How can a small protein cover a patch of β-strands where hydrophobic side chains lie among charged groups and exposed backbone? It must bury the greasy parts while giving the polar ones partners to replace water. Here that patch belongs to a CheW-like domain-containing protein from Armatimonadota. Every structure below is predicted, and every verdict on binding is computed from the modelled interface rather than measured.

Target sequence: MADNKYVIFKLGSERYGLPIESVERILPAQAVTKIPKTPKMLLGVFELRGTTIPTIDARIRFEMPEVDDSRNFVVILTDAGRCALRVDYVDGIQTFDEEQVDEKTSILEDRNDEMLAGIGKDGDVLTVLLNPSHVVPKNLKGKIAAAA

Starting 94-residue minibinder: GARIILTEDEEIYEITDENGDPLLKGILTKNNLIVSILVDGKITEYELKKLNKEELEEVVELVFEFSDKIPFSPDQQEVLLYIEVALIVFMNRQ

Predicted structure:
């Protein structure tokens, strides 16, 4: 299986990785249908193979300034169901062996951010490794499940 | 079926039907991506490095439309993801 492999995406200059086994599809970004009275980070829904997929903006989720030119959707499996994460762009698949992953950095000491699983190291290049089950905030899990 | 062949120079991602006949294939090299796809009963090969922007967008759309219509098995879905990533990355770097 795809042990230690991550789909890499970018938000600005920052690199993020999702375990490849949690990723179902990579798509060009597309228009979504807005759902009234939902938080700003829940952009809306689109249809994929007859299934409605809710979409979250990664920059808003990570409290980064928004952009208008995000290029890709990453469709992931979460404990709340399937959702798409809109990202600046996908940059490939990278392997981080156990010795390349550091769970003890000062960044990971912030216990208020459960979506971080570790830091992948490749020389001087650092990648923030994400826990897919925590990418969707708790308060949106019901809406994600209902939309699916 | 589906298979992945990794060499030092090439990453080959292939999806075949139940008879072993080709459906979709990606060959990723350092600077190029070659995609083969079954269209109207015939395998058509596209060398993405040789395509202009409009042609590249057409091939991307064709691959995604093809992949949306086929009920791929789990093993085929896994290989499809690698092809999709390779395709998207090639587009993003243009």
């Amino acid at each position: 299986m795809a042990d230690n492999k991550y789909v890499i995406f970018k938000l600005g200059s920052e690199r993020y990785g999702l375990p490849i086994e949690s990723v179902e599809r990579i798509l060009p970004a597309q228009a979504v249908t807005k759902i009234p009275k939902t938080p700003k980070m829940l952009l809306g829904v689109f249809e994929l193979r007859g299934t409605t997929i809710p979409t979250i903006d990664a920059r808003i989720r990570f409290e980064m300034p928004e952009v208008d030119d995000s290029r890709n959707f990453v469709v992931i499996l979460t404990d709340a169901g399937r959702c798409a994460l809109r990202v600046d762009y996908v940059d490939g698949i990278q392997t981080f062996d156990e010795e390349q992953v550091d769970e003890k950095t000062s960044i990971l000491e912030d216990r208020n951010d459960e979506m971080l699983a570790g830091i992948g190291k490749d020389g001087d290049v650092l990648t923030v490794l994400l826990n897919p089950s925590h990418v969707v905030p708790k308060n949106l899990k019901g809406k994600i499940a209902a939309a699916a | 079926g589906a298979r992945i062949i990794l060499t030092e120079d090439e990453e080959i991602y292939e999806i075949t039907d139940e008879n072993g006949d080709p459906l979709l294939k990606g060959i990723l090299t350092k600077n190029n991506l070659i995609v083969s796809i079954l269209v109207d009963g015939k395998i058509t090969e596209y060398e993405l490095k040789k395509l202009n922007k409009e042609e590249l967008e057409e091939v991307v759309e064709l691959v995604f439309e093809f992949s949306d219509k086929i009920p791929f098995s789990p093993d085929q879905q896994e290989v499809l993801l690698y092809i999709e990533v390779a395709l998207i990355v090639f587009m993003n770097r243009q």

The binder lays its second helix across the strands, with further contacts from its first helix and the loop between them. Each round mutates the parent sequence, meaning the best design so far.

Round 1 makes Glu84Val and Arg93Trp in the second helix. Glu84 forms a salt bridge with target Arg25 and a hydrogen bond to the backbone of target Ile26, while Arg93 pairs with target Asp91. The calculation strongly disfavors the change. No reliable complex emerges, plausibly because hydrophobic side chains cannot replace either charge pair.

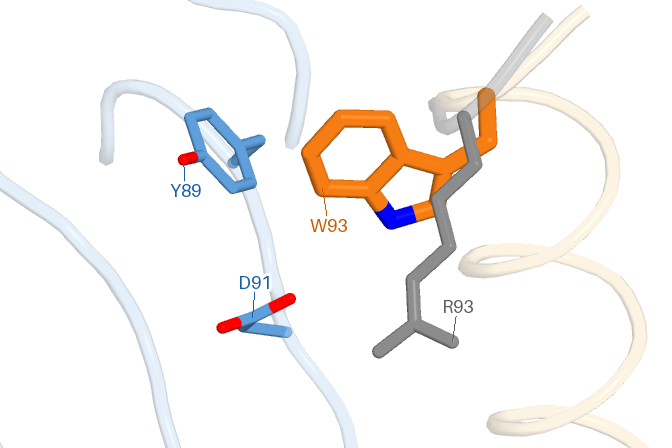
Arg93Trp near target Tyr89 and Asp91, with the old side chain gray, the new one orange and target residues blue. These views use one predicted model apiece and draw its polar contacts as dashes; only those that persist from model to model count as bonds in the text.

Round 2 combines Phe64Met and Asn92Tyr. Phe64, in the first helix, rests on target Leu27 and Pro28; Asn92, in the second, hydrogen bonds with target Arg71, Asn72 and Val90. The predicted effect is strongly negative. The binder docks differently, leaving Met64 without a stable partner and Tyr92 against target Asp3 and Ile20. A bulky ring may not fit asparagine's polar niche.

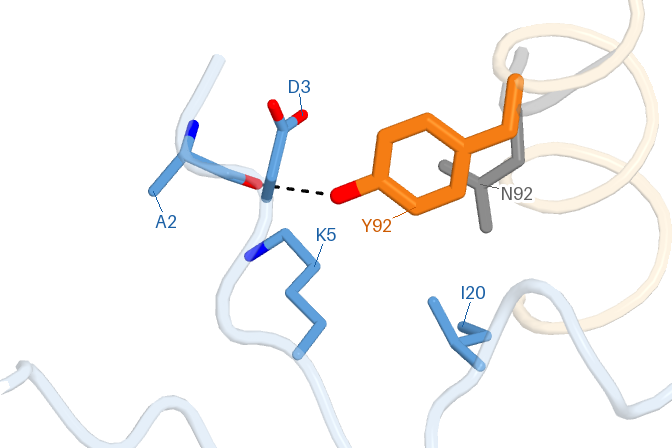
Asn92Tyr near target Asp3 and Ile20, with the parent overlaid on the new pose.

Round 3 introduces Ile88Val and Val89Ile in the second helix, where Ile88 touches target Ile26 and Pro28, and Val89 touches target Val90 and Asp91. The pair is expected to enhance affinity, and this variant becomes the parent sequence. Val88 now meets target Ile26 and Asn72, and Ile89 meets target Asp91. Binder Glu78 gains a salt bridge to target Lys5, although binder Tyr82 and Asn92 each lose a contact. Trimming one side chain while extending its neighbor may let the whole helix settle better.

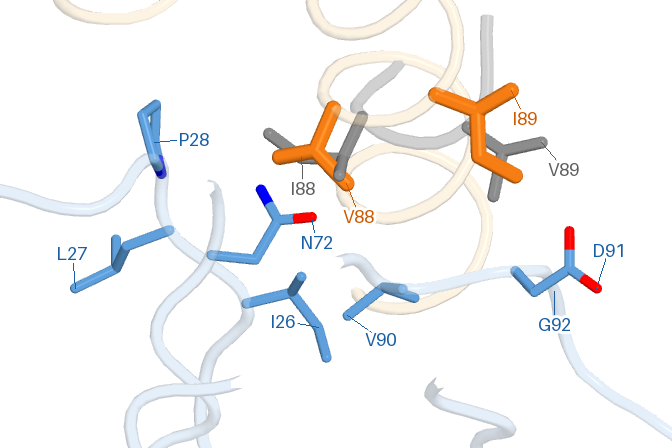
Ile88Val and Val89Ile beside target Ile26, Pro28, Asn72 and Asp91.

Round 4 tries Glu78Arg, Leu81Tyr and Val88Ala. Glu78 pairs with target Lys5, Leu81 nestles among target Ile20, Val23 and Arg25, and Val88 covers target Ile26. Predicted affinity drops sharply, and the binder cannot be placed with confidence. Repulsion from the lysine, crowding by tyrosine and lost packing at alanine could each contribute.

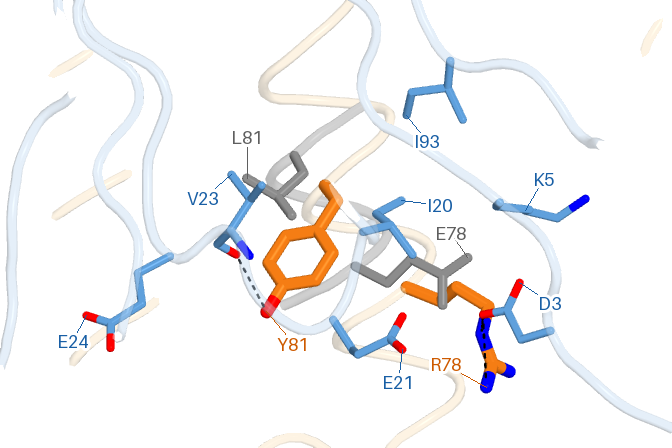
Leu81Tyr and Glu78Arg with target Lys5, Ile20 and Val23.

Round 5 brings Asp68Gln, Asp75Tyr and Tyr82Val. Loop residue Asp68 forms salt bridges with target Arg25 and Arg49; in the second helix, Asp75 has no lasting contact and Tyr82 leans on target Ile93. This set is heavily disfavored by the calculation. Gln68 still touches target Arg49 and Val82 still reaches target Ile93, but both salt bridges vanish and binder Phe64 leaves target Pro28. Lost charge and thinner packing may share the blame.

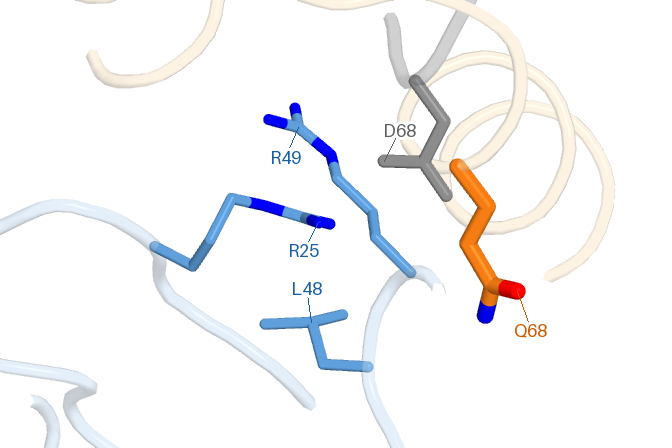
Asp68Gln beside target Arg25, Leu48 and Arg49.

Round 6 makes Ser67Leu, Asp68Pro and Asn92Asp. Both loop residues have polar contacts with target Arg25 and Arg49, while Asn92 bonds to target Arg71 and Asn72. The mutations are expected to reduce affinity. In a changed pose, Leu67 and Pro68 disengage and Asp92 lies by target Ala2 and Ile20. One likely cause is that neither new loop side chain can hydrogen bond to arginine.

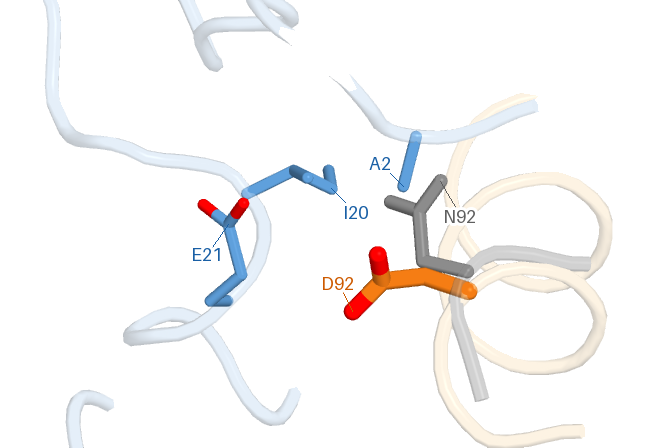
Asn92Asp near target Ala2, Ile20 and Glu21, with the parent overlaid on the new pose.

Round 7 tests Leu81Phe, Val85Ile and Ile89Trp along the helix face. Leu81 contacts target Ile20, Val23 and Arg25; Val85 sits on target Ile26, Val90, Gly92 and Ile93; Ile89 touches target Asp91. A large negative effect is predicted, with no dependable docking. All three side chains grow, which may hold the helix off the strands.

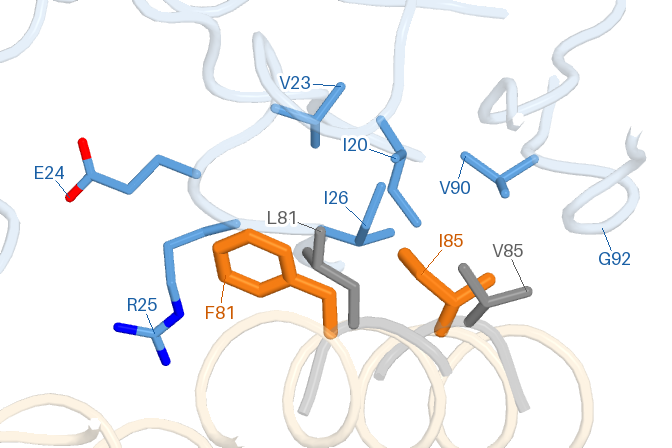
Val85Ile and Leu81Phe, laid onto the parent's pose, near target Ile20, Val23, Ile26 and Gly92.

Round 8 combines Asp68Tyr, Asp75Ile and Glu84Arg. Asp68 and Glu84 both pair with target Arg25, whereas Asp75 lacks a regular partner. Affinity is expected to fall steeply. The binder shifts, and none of the new residues holds a contact. Putting a positive charge where an acid faced arginine probably turns attraction into repulsion.

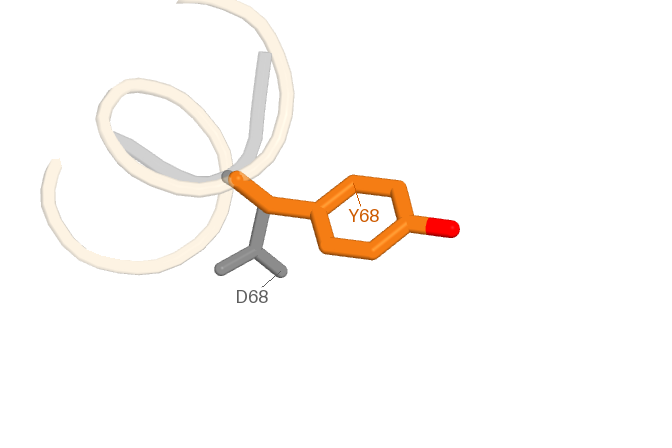
Asp68Tyr, with the parent overlaid on the new pose and no target residue close enough to draw.

Round 9 introduces Phe64Ile, Val88Asn and Ile89Leu. On the target, the old residues touch Leu27 and Pro28, Ile26 and Asn72, and Asp91, respectively. The predicted effect is roughly neutral, so the parent sequence stays. Ile64 contacts target Leu27 and Arg49, Leu89 keeps target Asp91, and Asn88 hydrogen bonds to the target's Ile26 backbone and Asn72. Those bonds may just repay the cost of taking an amide out of water.

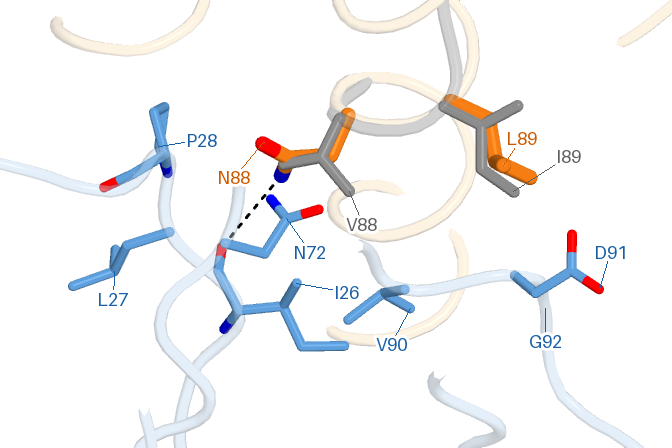
Val88Asn and Ile89Leu beside target Ile26, Asn72 and Asp91.

Round 10 applies Ser67Trp, Asp68Trp and Glu84Trp to three polar partners of target Arg25. The calculation disfavors them by a wide margin. The complex rearranges, with both loop tryptophans disengaged and Trp84 against target Ile93. Large neutral rings presumably cannot reproduce the polar network around the arginine.

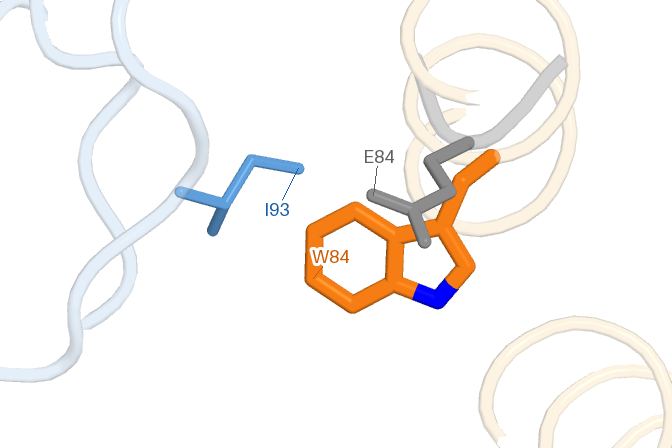
Glu84Trp near target Ile93, with the parent overlaid on the new pose.

Round 11 makes Asp68Ser, Gln77Ser and Asn92Ile. Asp68 pairs with target Arg25 and Arg49, Gln77 in the second helix bonds to the backbone of target Glu24, and Asn92 bonds to target Arg71 and Asn72. Predicted affinity is greatly reduced. Neither serine keeps a contact, and the repositioned binder sets Ile92 against target Ala2 and Ile20. The lost polar links may have helped keep the helix in register.

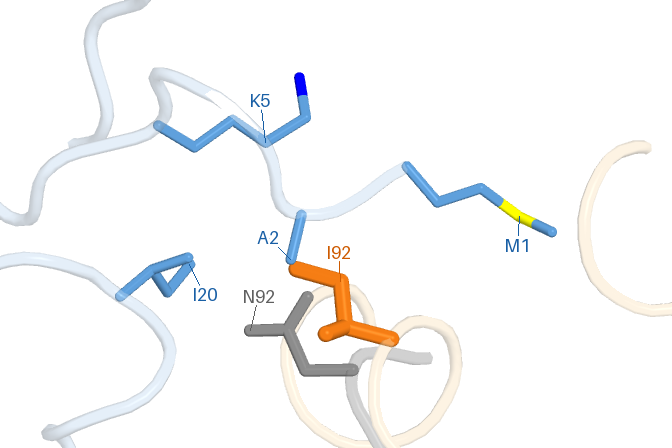
Asn92Ile near target Ala2 and Ile20, with the parent overlaid on the new pose.

Round 12 tries Phe64Val, Ser67Asp and Leu81Ile. Phe64 covers target Leu27 and Pro28, Ser67 bonds to target Arg25 and Arg49, and Leu81 touches target Ile20, Val23 and Arg25. The predicted effect is positive, and all three enter the parent sequence. Ile81 additionally reaches target Glu24 and Ile26. Val64 retains target Leu27 and bonds to both arginines through its backbone, while the backbone of binder Val63 also engages target Arg25. Asp67 only grazes target Arg49, and binder Asp68 loses its bridge to target Arg25. Broader packing and backbone bonding apparently outweigh those losses, though no single mutation can be credited.

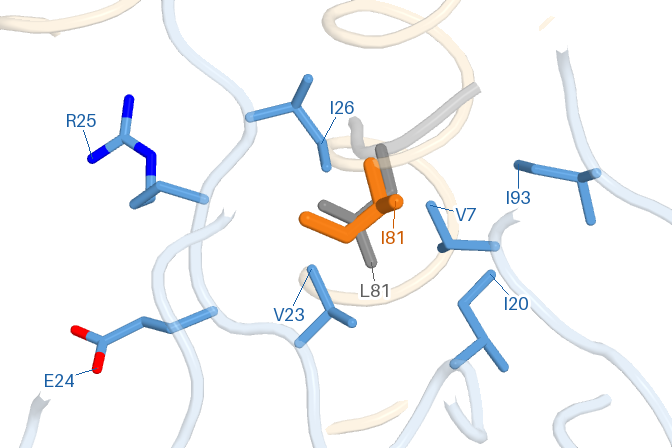
Leu81Ile among target Ile20, Val23, Glu24, Arg25 and Ile26.

Round 13 tests Ile81Leu, Tyr82Ile and Val88Pro. Ile81 lies over target Ile20 and Val23 through Ile26, Tyr82 over target Ile20 and Ile93, and Val88 over target Ile26 through Pro28 and Asn72. The trio is expected to reduce affinity severely, and no convincing complex forms. Leucine served earlier parents at position 81, so suspicion falls on helix-breaking proline or the lost aromatic ring.

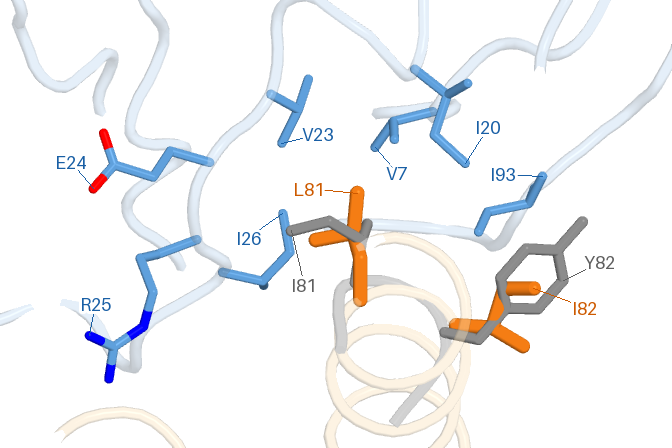
Ile81Leu and Tyr82Ile with target Ile20, Val23 and Ile93.

Round 14 combines Glu65Tyr, Gln77Trp and Glu84Ile. The backbone of Glu65, in the first helix, bonds to target Arg49; Gln77 bonds to target Glu24, and Glu84 to target Arg25 and Ile26. The computed effect is strongly negative, leaving the binder's placement uncertain. As with the other replacements of Glu84, the missing carboxylate is a likely cause.

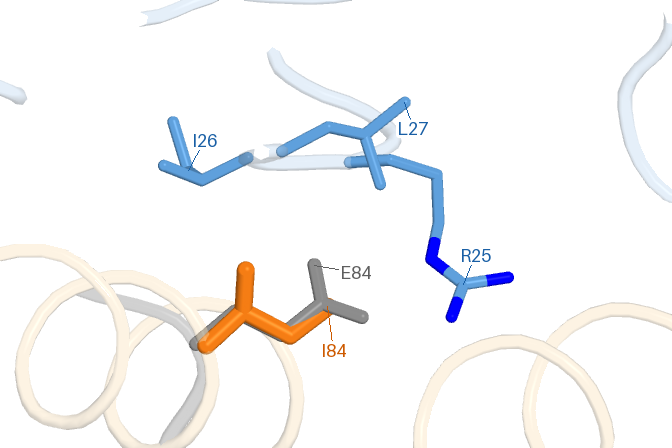
Glu84Ile, laid onto the parent's pose, beside target Arg25, Ile26 and Leu27.

Round 15 introduces Phe66Ile, Gln77Tyr and Leu80Met. Loop residue Phe66 bonds through its backbone to target Arg49, Gln77 bonds to target Glu24, and Leu80 in the second helix rests on target Arg25. Predicted affinity is essentially unchanged, and the parent sequence is kept. Ile66 and Tyr77 make no persistent contact, while Met80 takes over leucine's role. Binder Val63 loses its bond, but binder Val64 gains packing against target Arg49, perhaps compensating.

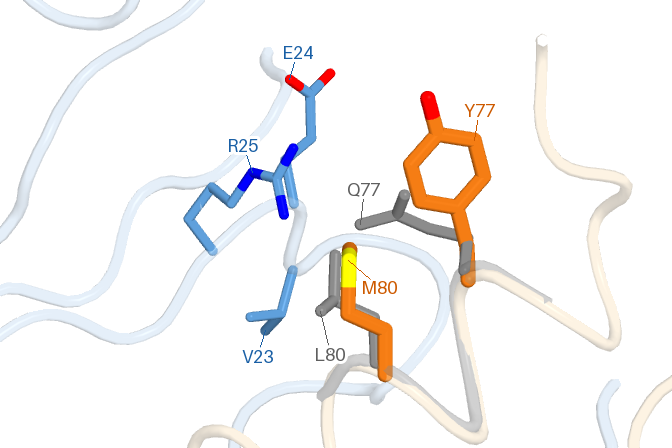
Leu80Met and Gln77Tyr beside target Val23, Glu24 and Arg25.

The best design comes from round 12. It carries Phe64Val, Ser67Asp, Leu81Ile, Ile88Val and Val89Ile, and the calculation favors it greatly over the start, with a confidently modelled interface.

Final sequence: GARIILTEDEEIYEITDENGDPLLKGILTKNNLIVSILVDGKITEYELKKLNKEELEEVVELVVEFDDKIPFSPDQQEVLIYIEVALVIFMNRQ

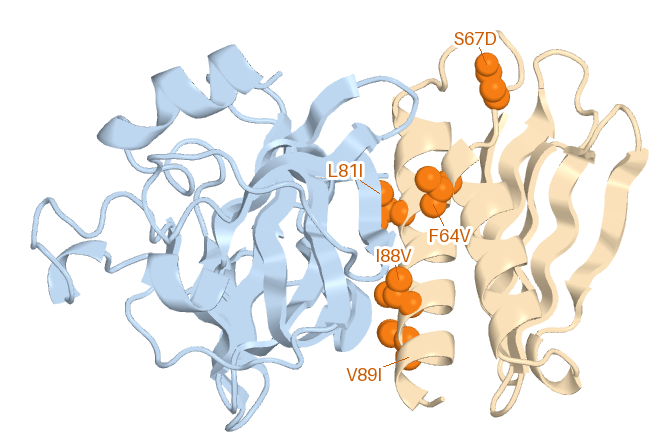
The final complex, with the target pale blue, the binder pale orange and side chains that differ from the start as orange spheres.

Against this target, the predictions favor a helix face of modest aliphatic side chains: binder Ile81, Val85, Val88 and Ile89, running from target Ile20 across Ile26 to Asp91. Position 88 also appears to tolerate asparagine, and binder Tyr82 covers target Ile93 alongside. Around this core they favor matched polar partners: Glu78 for target Lys5, Glu84 for target Arg25 and the Ile26 backbone, and Asn92 for target Arg71 and Asn72. The binder's backbone at positions 63 to 66 can serve target Arg25 and Arg49, while its Gln77 seems replaceable.

The calculation disfavors every variant that replaces binder Asp68, Tyr82, Glu84 or Asn92, as well as those with an aromatic ring at 81, reversed charge at 78, or alanine or proline at 88. Each of these came with other mutations, so they are best avoided as likely liabilities rather than proven ones.